# Substitutions in an antibody Fv against a Rhizobium VapC toxin

The surface covered by this antibody Fv was a mostly helical face of a type II toxin-antitoxin VapC family toxin from Rhizobium, where nonpolar side chains lay among arginines and acidic residues.

Target sequence: MKILLDTPVLLWVAADSVELDEPARRLILDDGNDLYFSAASIWEIGLRGASSFDGPPVDVRMLRRGLLDAGYREVPLRSEHAMAVGDFEDLPVDSFARLLLAQARYEGLLLMTAKPGLIAQKAGILPI

Starting Fv: VH: QVQLQQPGAEVVKPGASVRLSCKASGYTFTLYLMNWVKQRPGQGLEWIGNINPKNGDTNHNEKFKSKATLTADTSSSTAYMQLSSLTSDDSAVYYCARSPMIFQNFGYWGQGTTLTVSS VL: DVQMTQSPASLSVSVGETVTITCRASENIEIYLAWYQQKQGKSPQLLVYAVSMLAAGVPSRFSGSGSGTQYSLKINSLQSEDFGSYYCQHFSKTSSTFGSGTKLEIK

Folding the sequences together gives this model.
């Protein structure tokens, strides 16, 4: 599978957090899966700080380097992603979450998320 | 919760071998590397090696390559380290520690086994 | 293998002071640097990973920094519970090296 991790999931992976349940850990650690993170998540953490995700401070340079070295693929922000966000304007989630969903749909990735508003979309979602 | 259980103490004679155990619980044992660390009384930490429980692959600090043999039993979720040809220099606390998902540092440690090599 | 030179070997300080512990690597170790605290008779506990990221539950008075071959752990406004030994660690998938340690004693 090709899996885009949403911003809280990336932070849970980095921290080896108990918030990440065993089924999600198996998917992330399965060598048969291609793991992705978005440049938008790096920006979100840098802009808002990890405290907005109930976590300790995070250096996004170290996080990005660790993800790349672990074989995760970065999804850059493209105009096609930004244009697609409008398809989700009615979702009860913030603009970063809408952008991640738009990127996942446009790039053909499954979005791994615990956010109820995203899970309700069902299509293209790996709920955790 | 993640727990790594080790026996508190082992007493052995010089020249013998000993097998130290680390029983894992609260996570999927085969998904993470298990590390072993030595600490002599009043001294610092020394990494001995690690094992991948899924396939049995090991890496060793060269200093310990002939001293320590690392194995894992997936049916019991237990990692083992066998120390051979014991001398007084092997008297130490031995910890097991689990690797994390991506940063390869040790977030979870056993309580340690105190090994005493004595006649 | 990477060698880690840690300093100072020991420090006696008062509660409320700021402490800096340093670690020098024999080669560029990039982000693969962690810090541990060990209290007498206890297992080591992870404080900092990836140079500067705090482990869960670690107070914000702890901070890590550095790059290349020079790394530091800083403890602001030292508390009585902070006494013990501190170790840096370089690690990769196939190897790990700890610094020699710093014993932090409270006056």
């Amino acid at each position: 599978m090709k899996i885009l991790l949403d911003t809280p999931v990336l932070l849970w992976v980095a921290a080896d957090s108990v918030e990440l349940d065993e089924p999600a850990r198996r998917l992330i650690l399965d060598d048969g899966n291609d793991l992705y993170f978005s440049a938008a998540s790096i920006w979100e953490i840098g802009l808002r700080g990890a405290s907005s995700f109930d976590g300790p401070p995070v250096d996004v340079r170290m996080l990005r380097r660790g993800l790349l070295d672990a074989g995760y693929r970065e999804v850059p922000l493209r105009s096609e992603h930004a244009m697609a966000v409008g398809d989700f304007e009615d979702l009860p989630v913030d603009s970063f979450a809408r952008l991640l969903l738009a990127q996942a749909r446009y790039e053909g990735l499954l979005l791994m998320t615990a956010k109820p508003g995203l899970i309700a979309q069902k299509a293209g979602i790996l709920p955790i | 919760q993640v727990q790594l259980q080790q026996p508190g103490a082992e007493v052995v004679k010089p020249g013998a071998s000993v097998r130290l155990s680390c029983k894992a619980s609260g996570y999927t044992f085969t998904l993470y590397l298990m590390n072993w660390v030595k600490q002599r009384p009043g001294q610092g930490l020394e990494w001995i090696g690690n094992i991948n429980p899924k396939n049995g692959d090991t890496n060793h600090n060269e200093k310990f390559k002939s001293k320590a043999t690392l194995t894992a039993d997936t049916s019991s979720s237990t990692a083992y380290m066998q120390l051979s040809s014991l001398t007084s220099d092997d008297s130490a606390v031995y910890y097991c520690a689990r690797s994390p998902m991506i940063f390869q540092n040790f977030g979870y440690w056993g309580q340690g086994t105190t090994l005493t090599v004595s006649s | 293998d990477v060698q880690m030179t840690q300093s100072p070997a020991s420090l006696s300080v008062s509660v409320g002071e700021t402490v800096t512990i340093t670690c020098r690597a024999s080669e560029n170790i990039e982000i693969y640097l962690a810090w541990y605290q060990q209290k007498q008779g206890k297992s080591p506990q992870l404080l900092v990973y990836a140079v500067s990221m705090l482990a869960a539950g670690v107070p914000s008075r702890f901070s890590g920094s550095g790059s290349g071959t020079q790394y530091s752990l800083k403890i602001n406004s030292l508390q009585s519970e902070d006494f013990g030994s501190y170790y840096c660690q370089h690690f990769s998938k196939t190897s790990s090296t700890f610094g020699s340690g710093t014993k932090l004693e409270i006056k």

All structures and binding outcomes here came from computed predictions of the interface, and none was measured. Numbering is sequential along each chain and follows no antibody scheme.

At the start, heavy-chain M101 and I102 in CDR-H3 lay against a nonpolar patch including target V13, I28, L29 and L67. CDR-H1 met the target helix bearing E22, R25 and R26, while the light chain covered target M62, R65 and D69. This Fv was the first working design, the best so far, from which each new design was made and against which it was judged.

## Light-chain I31->M

The first substitution was light-chain I31->M, and the predicted outcome was a steep decline in binding. Isoleucine in CDR-L1 had rested against target M62 and R65, whereas methionine kept only M62. Heavy-chain M101 also lost target L20 and R25, suggesting a disturbance that spread across the interface.

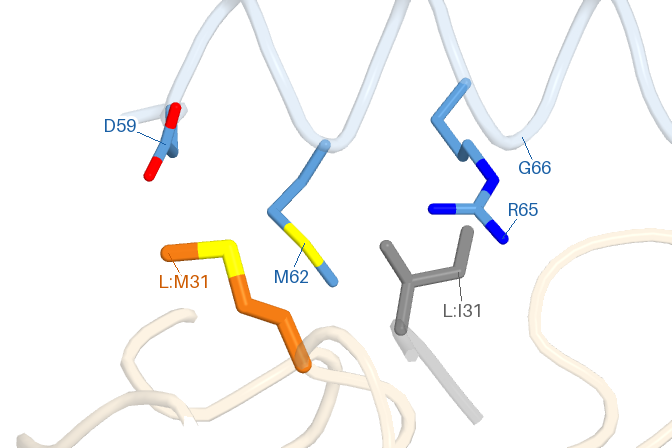
Light-chain I31->M near target M62 and R65, with the old side chain gray, the new one orange and target residues blue. Dashes in these pictures mark polar contacts in a single prediction; the text follows the consensus of the predictions, so the two can differ.

## Heavy-chain P100->L + light-chain S52->D

Heavy-chain P100->L + light-chain S52->D lost by a wide margin in predicted binding. The CDR-H3 proline had contacted target D16, and the CDR-L2 serine had grazed target D59 and M62. The variant could not be placed reliably on the target, so contacts offered no explanation.

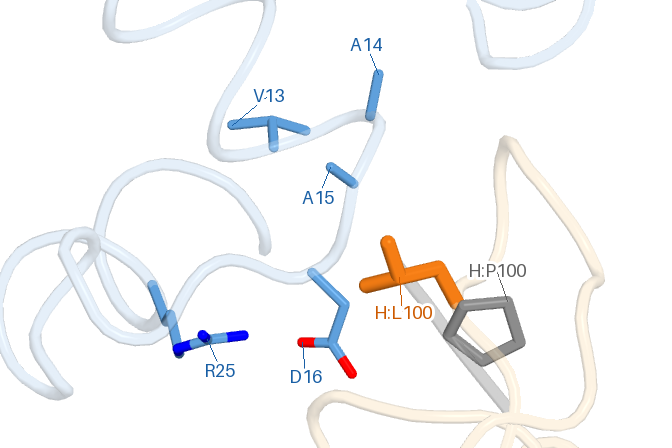
Heavy-chain P100->L beside target A15, D16 and R25.

## Heavy-chain Y108->W + light-chain I31->L

The heavy-chain Y108->W + light-chain I31->L substitutions severely compromised predicted affinity. The CDR-H3 tyrosine had only skimmed target D16 and V18, while the isoleucine had met target M62 and R65. No dependable model of the complex emerged, and neither substitution could be blamed alone.

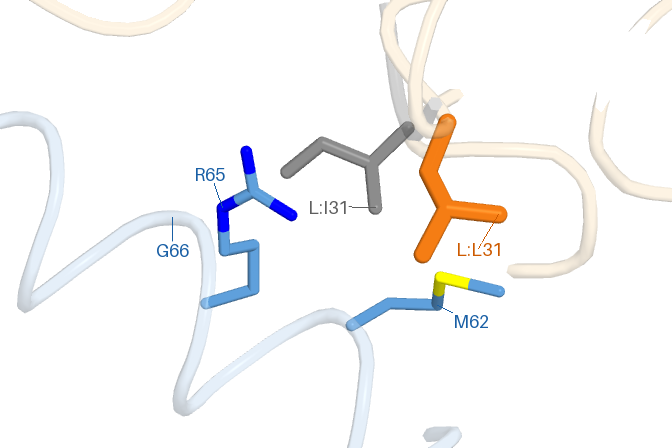
Light-chain I31->L, superimposed on the earlier pose, with target M62, R65 and G66.

## Heavy-chain Y27->K + heavy-chain Y108->W + light-chain L54->I

In this Fv, heavy-chain Y27->K + heavy-chain Y108->W + light-chain L54->I left predicted binding about the same. All three positions had been peripheral. Lysine now met target E22 and made a backbone hydrogen bond with R26, tryptophan hydrogen-bonded to target D16 and touched V18, and isoleucine reached target P56. Heavy-chain T28, however, lost its hydrogen bond to target E22. The added contacts brought no net benefit, and the working design stood. Tolerance of the tryptophan here cast suspicion on the leucine in the preceding design.

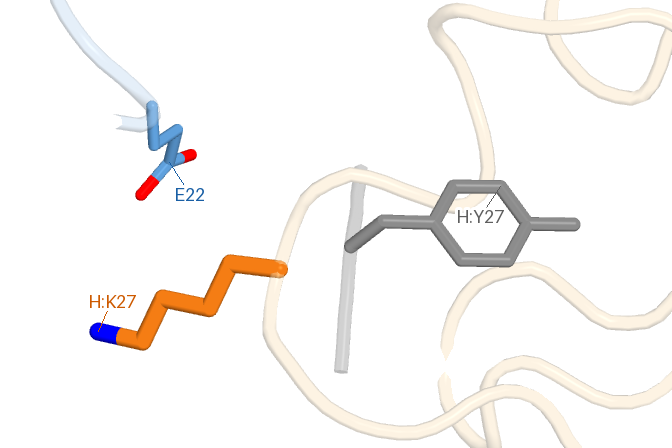
Heavy-chain Y27->K beside target E22.

## Light-chain Y49->W

With light-chain Y49->W, the computed outcome was a large decline in binding. This framework tyrosine had hydrogen-bonded to the backbone of target A14. Tryptophan lay against A14 and A15 without that bond, and heavy-chain M101 lost target V13 and L20. The bulkier ring may have unsettled the neighboring nonpolar contacts.

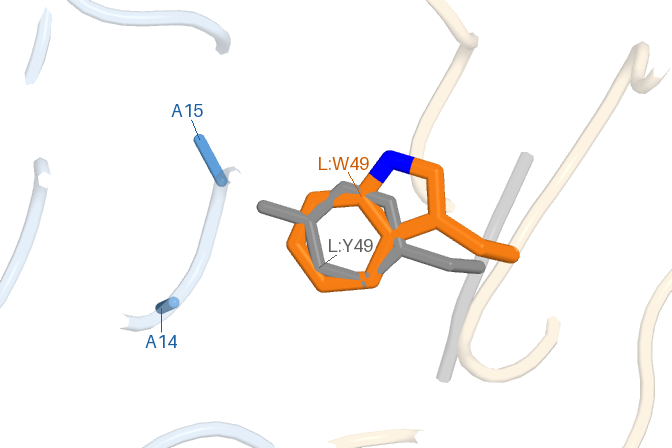
Light-chain Y49->W with target A14 and A15.

## Light-chain E30->K + light-chain Y49->F

Light-chain E30->K + light-chain Y49->F counted as a loss for predicted binding. Glutamate had formed a salt bridge with target R65, although close to the like-charged D69, and lysine found no lasting partner. Phenylalanine touched target A14 and A15 but lacked the hydroxyl for the backbone hydrogen bond. Either missing polar interaction could have mattered.

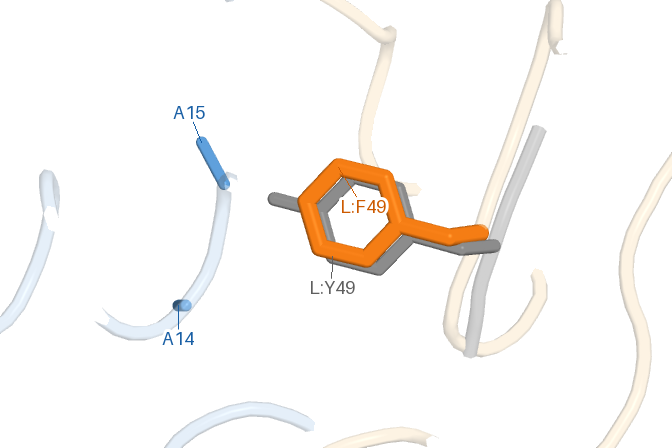
Light-chain Y49->F with target A14 and A15.

## Heavy-chain L31->F + heavy-chain F103->W

The heavy-chain L31->F + heavy-chain F103->W substitutions weakened modelled affinity. The new CDR-H1 phenylalanine kept leucine's contacts with target R26 and L29. In CDR-H3, tryptophan retained target G66 but gave up A14, and adjacent heavy-chain I102 lost target V13. The larger ring may have fitted poorly, though it was not tested alone.

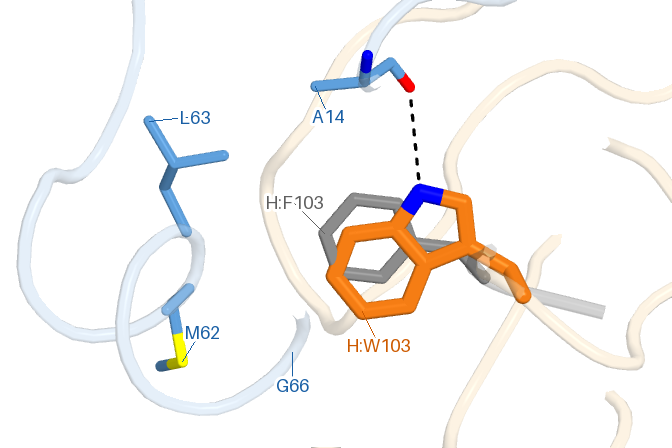
Heavy-chain F103->W among target A14, M62, L63 and G66.

## Heavy-chain G26->L

In this Fv, heavy-chain G26->L boosted predicted binding. Both glycine and leucine merely brushed target E22, so the contacts did not account for the gain. Replacing a flexible glycine might have steadied CDR-H1. This became the working design.

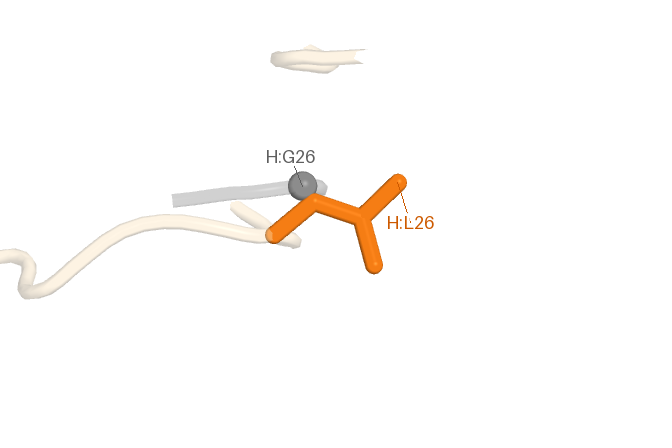
Heavy-chain G26->L, with no target residue near enough to be drawn.

## Heavy-chain L31->Y + heavy-chain P100->M

Next came heavy-chain L31->Y + heavy-chain P100->M, and the predicted outcome was improved binding. Tyrosine preserved the contacts with target R26 and L29. Methionine reached target A15 as well as proline's partner D16, and heavy-chain M101 also gained D16, although light-chain Y32 lost its packing against target D69. A more pliable CDR-H3 may have settled closer, but the two effects were not separated. Both substitutions were carried forward.

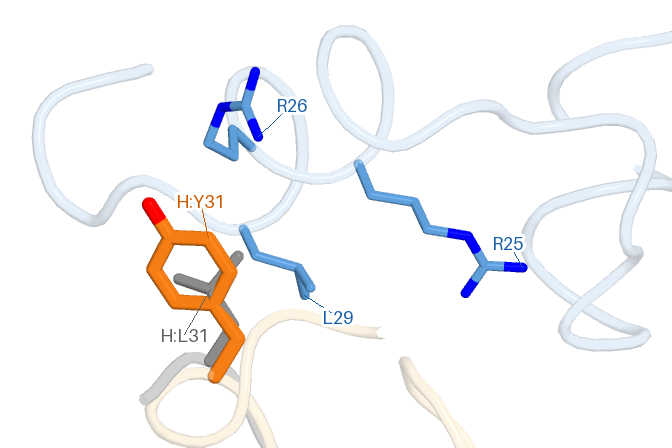
Heavy-chain L31->Y beside target R25, R26 and L29.

## Heavy-chain F103->W + light-chain E30->D + light-chain L54->R

Heavy-chain F103->W + light-chain E30->D + light-chain L54->R was a major loss for expected binding. In the working design, the phenylalanine contacted target A14 and G66, the glutamate paired with target R65, and the leucine rested on target P56. The variant's placement was too uncertain to show what replaced those interactions.

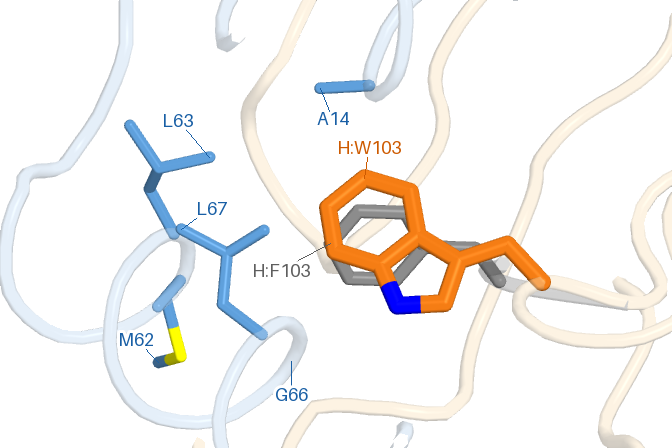
Heavy-chain F103->W near target A14, M62, G66 and L67.

## Heavy-chain Y31->D + heavy-chain N105->V + light-chain M53->F

The heavy-chain Y31->D + heavy-chain N105->V + light-chain M53->F substitutions raised predicted affinity. Aspartate turned a packing contact with target R26 into a salt bridge and still touched L29. In CDR-L2, phenylalanine covered target V58, D59, M62 and L63, as methionine had. Neither asparagine nor valine made a persistent contact.

Elsewhere, light-chain Y32 regained its packing against target D69, while heavy-chain K54 lost a salt bridge to target D31. The new charge pair and a rigid ring on a largely nonpolar patch were both plausible contributors. All three substitutions entered the working design.

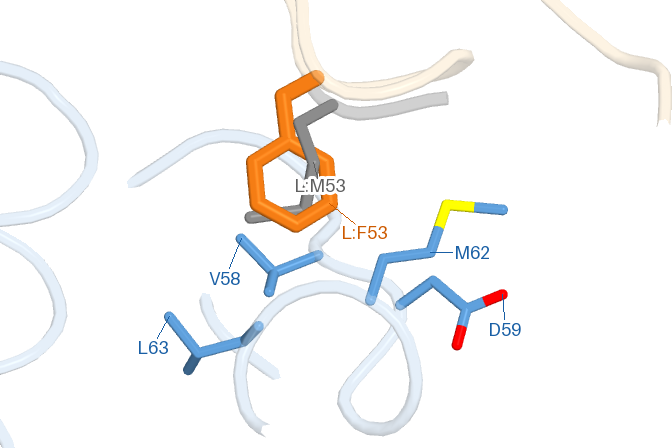
Light-chain M53->F against target V58, D59, M62 and L63.

## Heavy-chain D31->F + light-chain F53->W

In this Fv, heavy-chain D31->F + light-chain F53->W reduced predicted binding. The salt bridge to target R26 reverted to packing, although heavy-chain K54 recovered its bridge to target D31. Tryptophan exchanged target D59 and M62 for L11 and A14, and light-chain Y49 lost its packing against A14. The lost charge pair or competition between the rings could have been responsible.

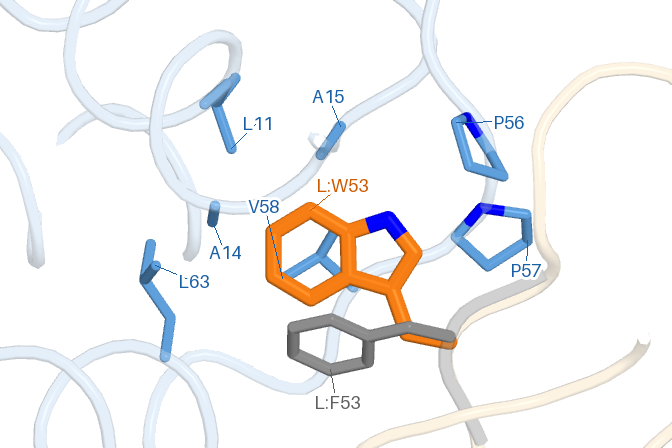
Light-chain F53->W among target L11, A14, V58 and L63.

## Heavy-chain D31->S + heavy-chain I102->T + light-chain I31->D

After heavy-chain D31->S + heavy-chain I102->T + light-chain I31->D, computed binding was essentially unchanged. Serine gave up the bridge to target R26. Threonine kept only target L67 from isoleucine's broad nonpolar footprint, but hydrogen-bonded to the backbone of V13. The light-chain aspartate retained target M62, lost R65 and sat near the like-charged D59.

Gains elsewhere may have compensated, including the bridge from heavy-chain K54 to target D31 and a backbone hydrogen bond between light-chain E30 and target R65. The substitutions were not kept.

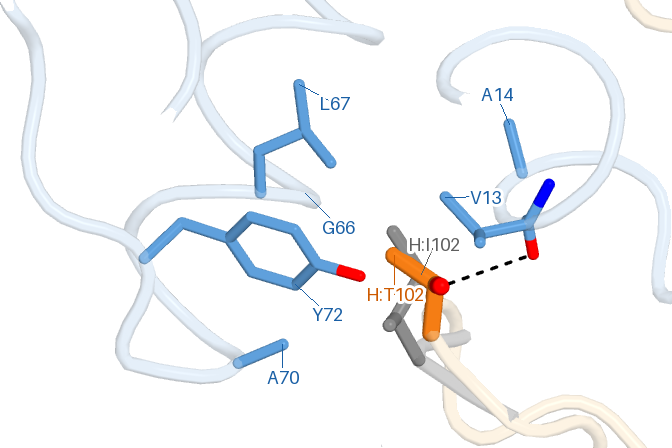
Heavy-chain I102->T among target V13, A14, L67, A70 and Y72.

## Heavy-chain L26->A + light-chain Y32->D

Heavy-chain L26->A + light-chain Y32->D was roughly neutral for predicted binding. Alanine, like leucine, scarcely reached target E22. Aspartate replaced tyrosine's hydrogen bond and packing with a negative charge beside target D69. That exchange looked unfavorable, and the contacts did not explain why it was tolerated. The working design was retained.

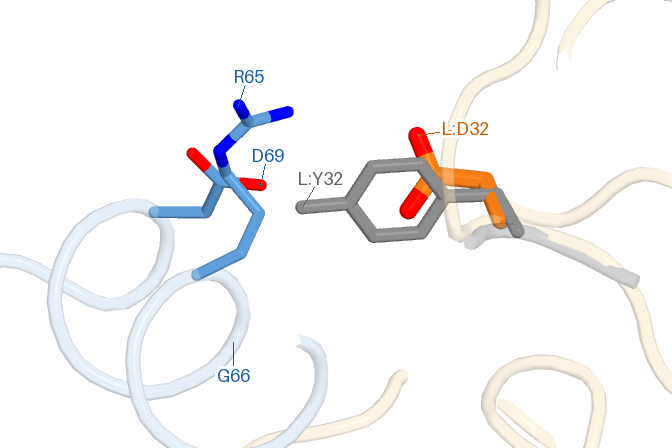
Light-chain Y32->D near target R65, G66 and D69.

## Heavy-chain G26->L + L31->D + P100->M + N105->V with light-chain M53->F

The best design overall carried these five substitutions. Its interface was modelled with confidence, and its predicted binding was far better than that of the starting Fv.

Final Fv: VH: QVQLQQPGAEVVKPGASVRLSCKASLYTFTDYLMNWVKQRPGQGLEWIGNINPKNGDTNHNEKFKSKATLTADTSSSTAYMQLSSLTSDDSAVYYCARSMMIFQVFGYWGQGTTLTVSS VL: DVQMTQSPASLSVSVGETVTITCRASENIEIYLAWYQQKQGKSPQLLVYAVSFLAAGVPSRFSGSGSGTQYSLKINSLQSEDFGSYYCQHFSKTSSTFGSGTKLEIK

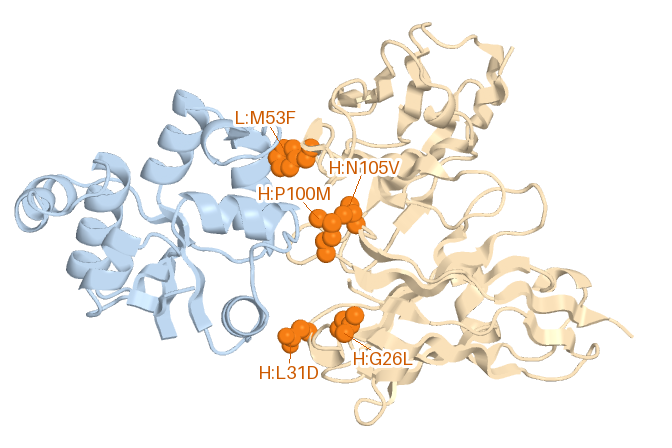
The final complex, with the target pale blue, the Fv pale orange and side chains that differ from the start as orange spheres.

Against this target, the predictions favored a nonpolar CDR-H3 center, with heavy-chain M100, M101, I102 and F103 covering the region around target V13, A14, L29 and L67. Polar partners bordered it: heavy-chain T28, D31, Y32 and R98 met target E22, R26, R25 and D16, respectively. The favored light chain offered the Y49 hydroxyl to the backbone of target A14, a phenylalanine at position 53 to target M62 and L63, and isoleucine at position 31 to target M62 and R65. Leucine in place of glycine at heavy-chain 26 was the only gain isolated by a single substitution, and alanine there was tolerated in combination.

The predictions argued most directly against tryptophan at light-chain 49 and methionine at light-chain 31. Tryptophan at heavy-chain 103 or light-chain 53, and replacement of light-chain E30, appeared only in poorer designs, always alongside other substitutions. Small polar residues at heavy-chain 102 and light-chain 31 and 32 were tolerated in combination, so the clearer hazard was enlarging a ring that already sat against the target.